Scientist: The target is a YTH domain-containing protein from Actinomycetes, and the site mixes exposed hydrophobic side chains with arginines and acidic residues. How does a 67-residue minibinder cover the greasy parts while accommodating the charges?

Target sequence: MAARAARVIVVAHGRTAAVRAAAFPSPDDVLELPPAGDVVKGEGRAGPEERCLGTARWLGVAAVADPGLRDCDLGRWRGRAFAEVAAEEPEGVRAWLSDPGAVPHGGESVAGLIARMGEWLGGLPPGRSLAVTHPAVVRAMLVSALRLPDVAYWRVDVPPLGRVELSGFDGRWNLRLPQWGPLMGASRGSEGIFPDFSAISEGDFEG

Starting binder: MRSEDEEEDELLRRAVASLKEQAGGDEELERFIEEMGSDGSYIERKLLIEIAKRPNARDILRRILRR

The predicted pose of the binder on its target:
């Protein structure tokens, strides 16, 4: 059988209290999405943190926790406000922002996260998958998949519920940016993938 | 009414203006503030907004810049 590409849609978790408060997330960081009430329509993977699992449920995805999708380990900075850490450890903040190998918080370096995500990508099975994870993890995936310099990690902004698609095999990855419409794994149908501006101007079939 | 992005952009503009005034003619620090405000990552922009609220904002930024 010919080798098939892996295709993965990756979604960053929804907005949380830490994001709103400009703080490093703690394990108890609270997701600010509406309650899920819909039937689960698909399968996927999620970071083990509740903010990832809760986002997967909100999307209608039956997710298996995947430790490889866990957030960057921010060590002693977890749960602290950005400005508090900047006031108390300014040299650490500078190192964190400028040196991918730095571990000022005692946790996982940016370079270490990028490497972990390279291994994770290399382990994806052929075919389609969906992953719910963290903004930091999405940045690291993109840097690894596109073989960018590690410092490019800081040049990728990933908003809450931001998503990308990666496809590849044998260590070669392509980035596909999302189009308008619902997430592919959570969509109600294919018509939501590609907007049809002609229908707006015509008033459509019935109504 | 404003979206969350528009509110954040306004907060950032006010933070940058305040921090530049506090820099008091320190050209290196003013450039740093301007660069973080215009070209910074999400985290760097949030840092500016939140640091601008603190009493020793100038000293915090100097230590981030000069290390």
């Amino acid at each position: 059988m010919a080798a098939r590409a892996a295709r993965v849609i990756v979604v960053a978790h929804g907005r949380t209290a830490a994001v709103r408060a400009a703080a490093f997330p703690s394990p108890d960081d609270v997701l600010e999405l509406p309650p899920a009430g819909d039937v689960v329509k698909g399968e996927g993977r999620a970071g083990p943190e509740e903010r990832c699992l809760g986002t997967a449920r909100w999307l209608g995805v039956a997710a298996v926790a995947d430790p490889g999708l866990r957030d960057c380990d921010l060590g002693r900075w977890r749960g602290r406000a950005f400005a508090e850490v900047a006031a108390e450890e300014p040299e650490g903040v500078r190192a964190w922002l400028s040196d991918p190998g730095a571990v000022p918080h005692g946790g996982e370096s940016v370079a270490g996260l990028i490497a972990r995500m390279g291994e994770w990508l290399g382990g994806l099975p052929p075919g389609r998958s969906l992953a719910v994870t963290h903004p930091a993890v999405v940045r690291a995936m993109l840097v690894s998949a596109l073989r960018l310099p590690d410092v490019a990690y800081w040049r990728v902004d990933v908003p809450p519920l931001g998503r990308v698609e990666l496809s590849g095999f044998d260590g070669r990855w392509n980035l596909r940016l999302p189009q308008w419409g619902p997430l592919m794994g959570a969509s109600r149908g294919s018509e939501g993938i590609f907007p049809d501006f002609s229908a707006i101007s015509e008033g459509d079939f019935e109504g | 009414m404003r979206s969350e992005d528009e509110e954040e952009d306004e907060l950032l503009r006010r933070a940058v203006a305040s921090l530049k005034e506090q820099a008091g003619g320190d050209e290196e620090l003013e450039r740093f503030i301007e660069e973080m405000g215009s070209d910074g990552s999400y985290i760097e922009r949030k840092l500016l907004i939140e640091i601008a609220k603190r009493p020793n904002a100038r000293d915090i930024l100097r230590r981030i810049l000069r290390r």

Colleague: We can follow that through substitutions in the binder. Every structure and binding effect here is computed, not measured.

Scientist: Relative to the starting design, would L47R with R66P be expected to raise or lower binding?

Colleague: Raise it greatly, most likely, so this mutant becomes the current lead. In helix 3, Leu47 rests against target Phe82, while the longer Arg47 reaches Trp96 too; arginine can lie flat on aromatic rings. In the binder's tail, position 66 trades a glancing contact with target Arg94 for equally faint ones with Leu97 and Ser98. The whole binder also shifts: its Ile43 leaves target Phe82 and Trp96, its Ser41 moves from target Trp154 to Asp157, its Tyr42 meets target Val19, and its Glu4 pairs with target Arg20. Neither substitution can take sole credit.

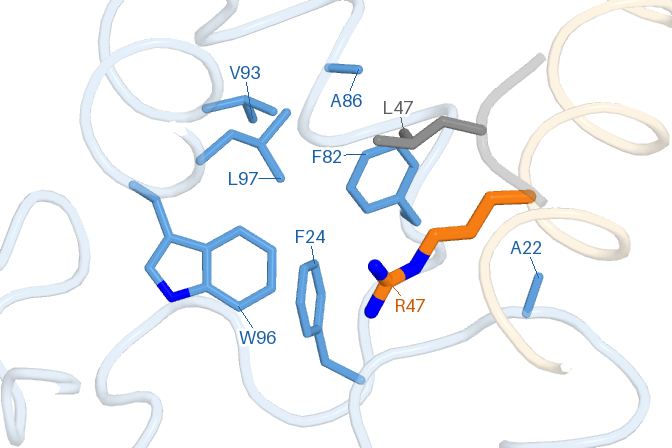
L47R, with the old side chain gray, the new one orange, and target residues including Phe82 and Trp96 blue. Here and below, any dashes link polar atoms that lie close in one sampled model; the text goes by what most predictions agree on, which may be fewer bonds.

Scientist: Where does a mutant adding K46R and R62K stand?

Colleague: Behind the current lead in predicted binding. Lys46, in helix 3, touches target Val19. Arg46 keeps that contact and hydrogen-bonds to the target's Arg20 backbone, but brings its positive charge near target Arg15. In helix 4, either residue at 62 makes a backbone hydrogen bond to target Arg94.

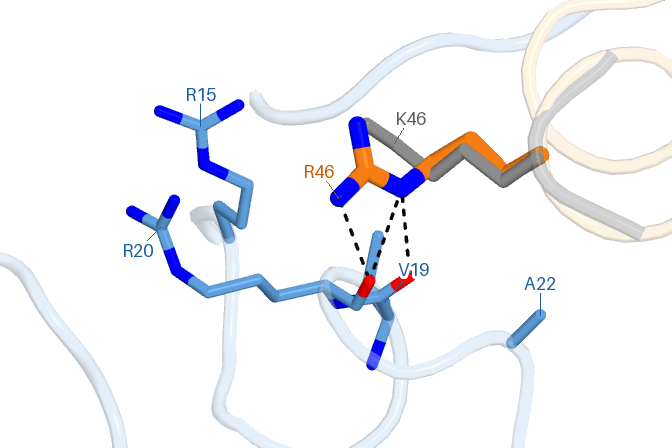
K46R beside target Arg15, Val19 and Arg20.

Scientist: Would K46R alone bind less well than the current lead?

Colleague: Yes, less well, by prediction. Arg46 again touches target Val19 and approaches Arg15, so repulsion may contribute. A new contact between binder Glu50 and target Ala22 does not compensate.

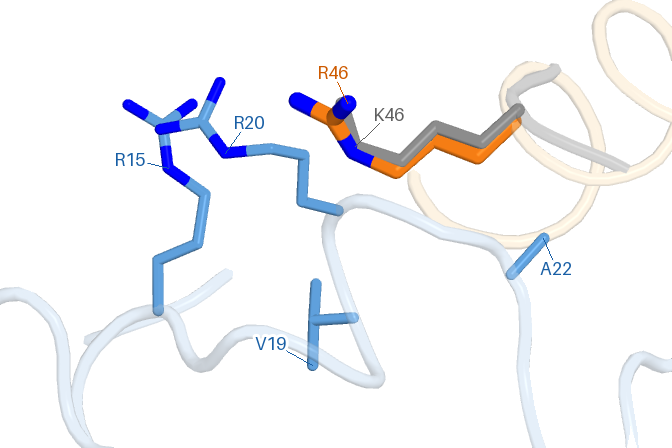
K46R with target Arg15, Val19 and Ala22.

Scientist: Would Y42E with K46R raise or lower binding?

Colleague: Lower it sharply, the predictions say. Tyr42, in helix 3, nestles against target Val19, Pro159 and Pro160 and makes a backbone hydrogen bond to Asp157. Glu42 keeps Val19 and forms a salt bridge with target Arg15, but loses both prolines and that hydrogen bond. Meanwhile, Arg46 sits near two like charges, target Arg15 and Arg20.

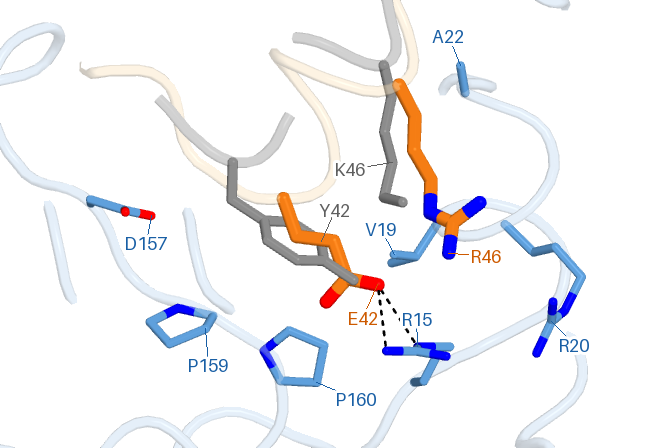
Y42E and K46R among target Arg15, Val19, Arg20, Pro159 and Pro160.

Scientist: Where does Y42E with I60V stand?

Colleague: Far behind the current lead, as modelled. Ile60, in helix 4, ordinarily covers target Ala86 and Ala87, so two separate patches are altered. The mutant cannot be placed reliably on the target, leaving its contacts unknown.

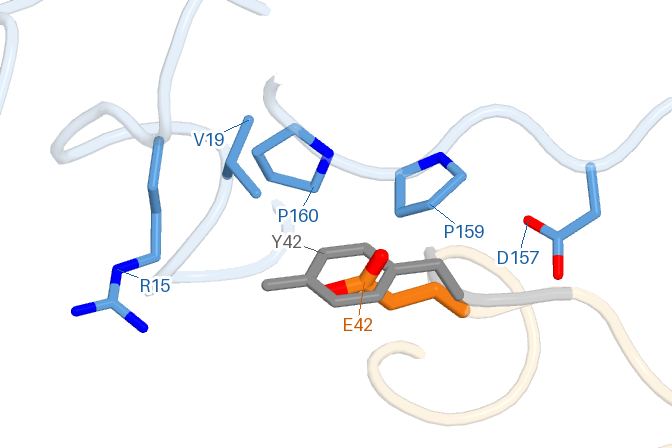
Y42E overlaid on the earlier design's pose, near target Val19, Pro159 and Pro160.

Scientist: Would S41N with K46R bind less well?

Colleague: Yes, it is expected to. Ser41, in the loop before helix 3, leans on target Asp157, whereas Asn41 makes a backbone hydrogen bond to it. Arg46 still neighbors target Arg15. Since K46R loses ground by itself, the asparagine's effect is unclear.

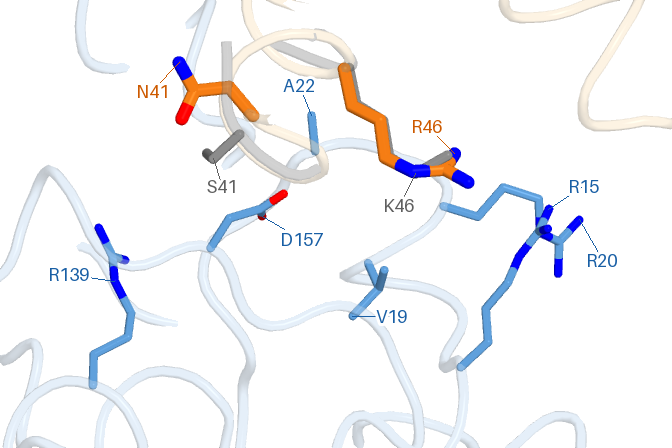
S41N and K46R with target Arg15, Val19 and Asp157.

Scientist: Would K46Y be expected to raise or lower binding?

Colleague: Lower it, most likely. Tyr46 retains target Val19, adds Arg20 and Ala22, and hydrogen-bonds to Arg15, while binder Glu8 gains salt bridges to both arginines. These contacts do not explain the loss. Charge repulsion cannot account for both tyrosine and arginine; perhaps lysine's slimmer side chain simply fits better.

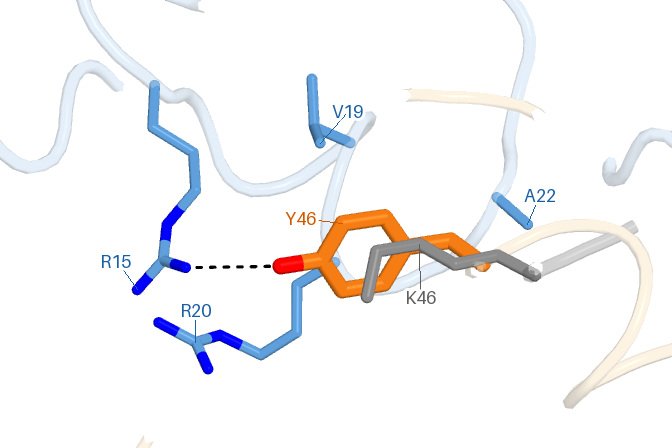
K46Y beside target Arg15, Val19, Arg20 and Ala22.

Scientist: Where does the I64M mutant stand?

Colleague: Behind the current lead in computed binding. Ile64, in helix 4, sits against target Phe82, Ala86, Pro90 and Val93, and methionine keeps only Phe82 and Val93. Both side chains are hydrophobic, so isoleucine's branched shape probably fills this patch better.

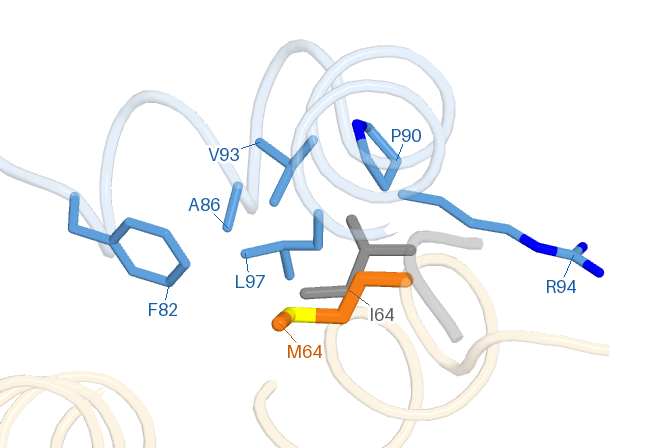
I64M among target Phe82, Ala86, Pro90 and Val93.

Scientist: Would R13D bind less well?

Colleague: No, about as well by prediction, and it is not carried forward. Neither residue at this helix 1 position has a lasting contact with the target, which may be why reversing the charge is tolerated. Elsewhere, binder Ile64 picks up target Leu97 and binder Pro66 settles against target Ser98, without evident benefit.

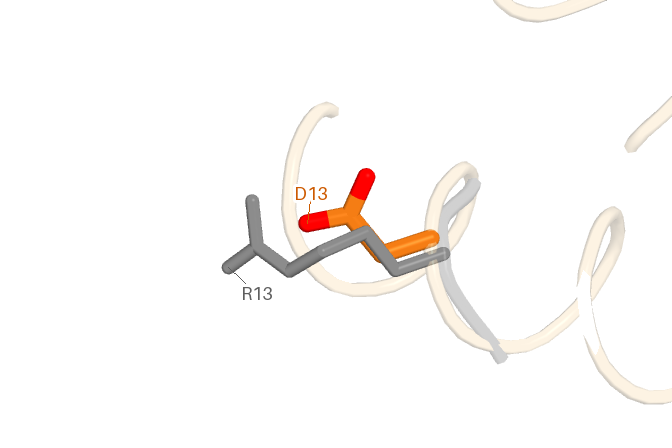
R13D, with no target residue close enough to draw.

Scientist: Would K46R with I60V raise or lower binding?

Colleague: Lower it greatly, as modelled. Arg46 exchanges target Val19 for Arg20, hydrogen-bonding to its backbone, and remains near Arg15. Val60 touches target Ala86 and Ala87 just as isoleucine does. The drop exceeds that of K46R alone, hinting that the smaller valine covers them less well, at least in this pairing.

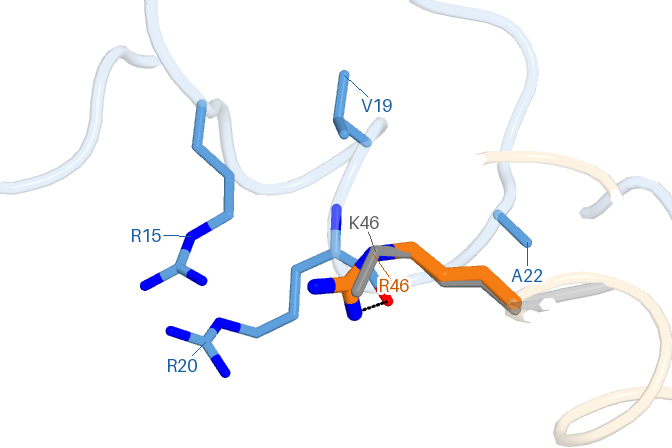
K46R near target Arg15, Val19 and Arg20.

Scientist: Where does the L65M mutant stand?

Colleague: Ahead in predicted binding, so it becomes the current lead, retaining L47R and R66P. In the loop after helix 4, leucine and methionine both make a backbone hydrogen bond to target Arg94, and binder Arg47 now loses touch with target Trp96. The contacts leave the gain unexplained.

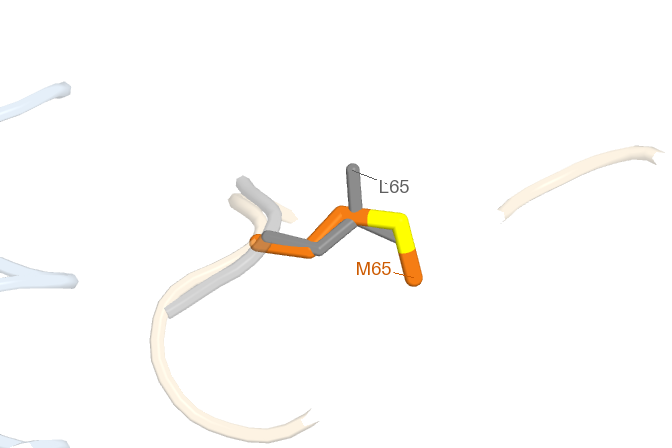
L65M, with no target residue near enough to show.

Scientist: Would Y42L bind less well than this new lead?

Colleague: Yes, far less well, by prediction, and no dependable bound arrangement emerges. Leucine is hydrophobic, but presumably cannot replace the broad ring that Tyr42 presents to target Val19, Pro159 and Pro160. Aromatic faces often pair well with proline rings.

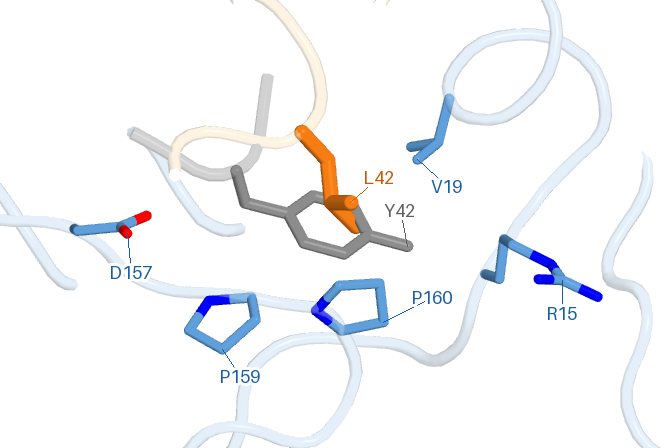
Y42L overlaid on the earlier design's pose, beside target Val19, Pro159 and Pro160.

Scientist: Would Y42N with E50F be expected to raise or lower binding?

Colleague: Lower it steeply, most likely. Asparagine removes the ring at 42, while phenylalanine adds bulk in helix 3 where Glu50 only grazes target Ala21, Ala22 and Ala83. The mutant's placement is uncertain, and the two effects cannot be separated.

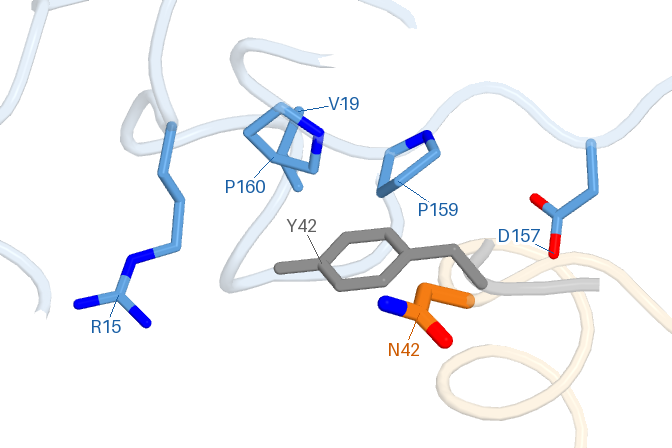
Y42N overlaid on the earlier design's pose, with target Val19, Asp157 and Pro159.

Scientist: Where does Y42E stand on its own?

Colleague: Far behind the current lead in computed binding. Glu42 keeps the backbone hydrogen bond to target Asp157, but puts a negative charge beside that acid and gives up Val19 and both prolines. The binder shifts, and its Lys46 also leaves target Val19. This suggests that the hydrogen bond is not enough without the ring's packing.

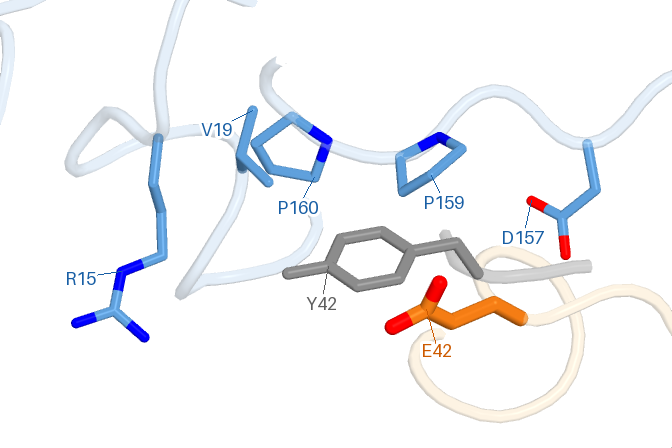
Y42E with target Val19, Asp157, Pro159 and Pro160.

Scientist: Would I51K with I64V bind less well?

Colleague: Yes, much less well, as modelled, with no trustworthy placement. In the current lead, Ile51 of helix 3 covers target Phe82 and Ala83, while Ile64 meets target Phe82, Ala86, Pro90, Val93 and Leu97. Adding a charge and shortening a side chain could each disturb this hydrophobic patch.

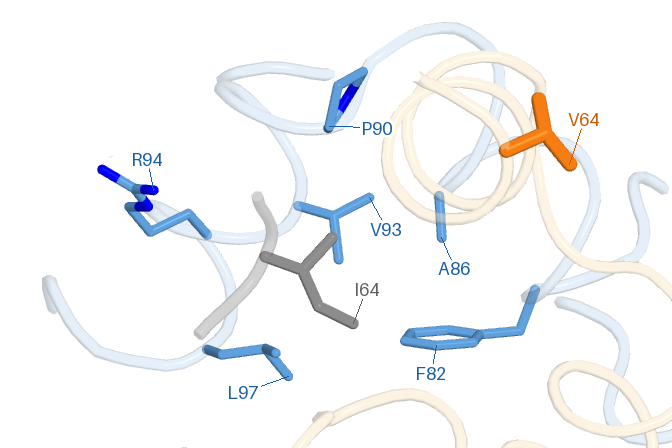
I64V overlaid on the earlier design's pose, among target Phe82, Pro90, Val93 and Leu97.

Scientist: With Met65 in place, would Y42E with K46R raise or lower binding?

Colleague: Lower it greatly, according to the predictions. This time the complex is too uncertain to read contacts from. Both original residues touch target Val19, and each substitution is unfavorable alone, so the result is consistent with the single mutants.

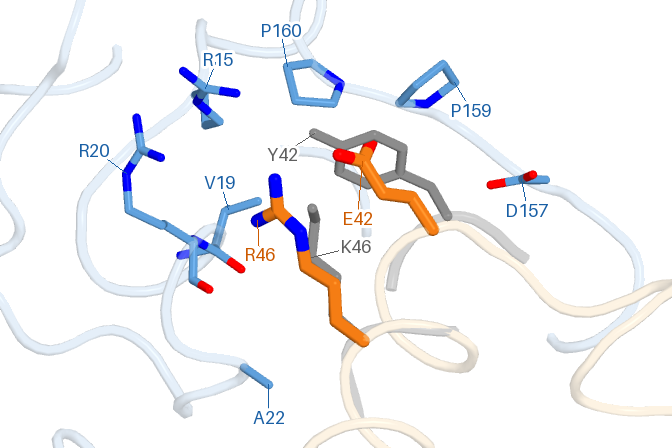
Y42E and K46R overlaid on the earlier design's pose, near target Arg15, Val19 and Asp157.

Scientist: Which design comes out best overall?

Colleague: The one carrying L47R, L65M and R66P. It is predicted to bind far better than the start, with a confidently modelled interface.

Final sequence: MRSEDEEEDELLRRAVASLKEQAGGDEELERFIEEMGSDGSYIERKRLIEIAKRPNARDILRRIMPR

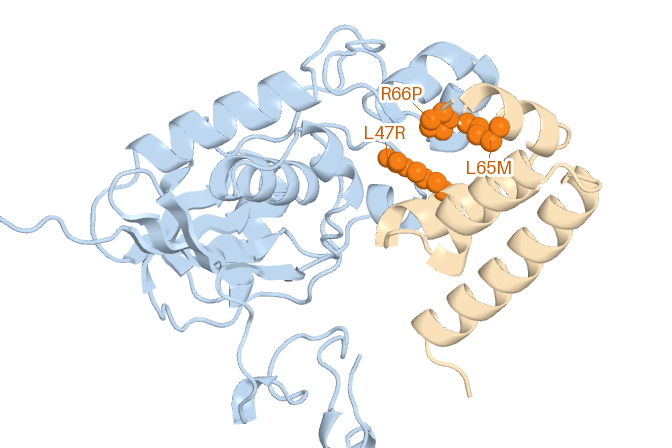
The final complex, with the target pale blue, the binder pale orange, and the side chains changed by L47R, L65M and R66P as orange spheres.

Scientist: What does this target want from a binder?

Colleague: The predictions favor covering two hydrophobic patches. One takes the aromatic Tyr42 against target Val19, Pro159 and Pro160, with slender Lys46 alongside. The other, spanning target Phe82 to Leu97, takes branched isoleucines at binder positions 51, 60 and 64. Around them, binder Glu4 pairs with target Arg15 and Arg20, binder Arg63 pairs with target Glu91, and binder residues 62, 63 and 65 make backbone hydrogen bonds to target Arg94. The predictions also favor Arg47 and Pro66 as a pair, and methionine at 65. They argue against leucine or glutamate at 42, arginine or tyrosine at 46, and methionine at 64, and, less directly, against shortening the isoleucines or putting a charge among them.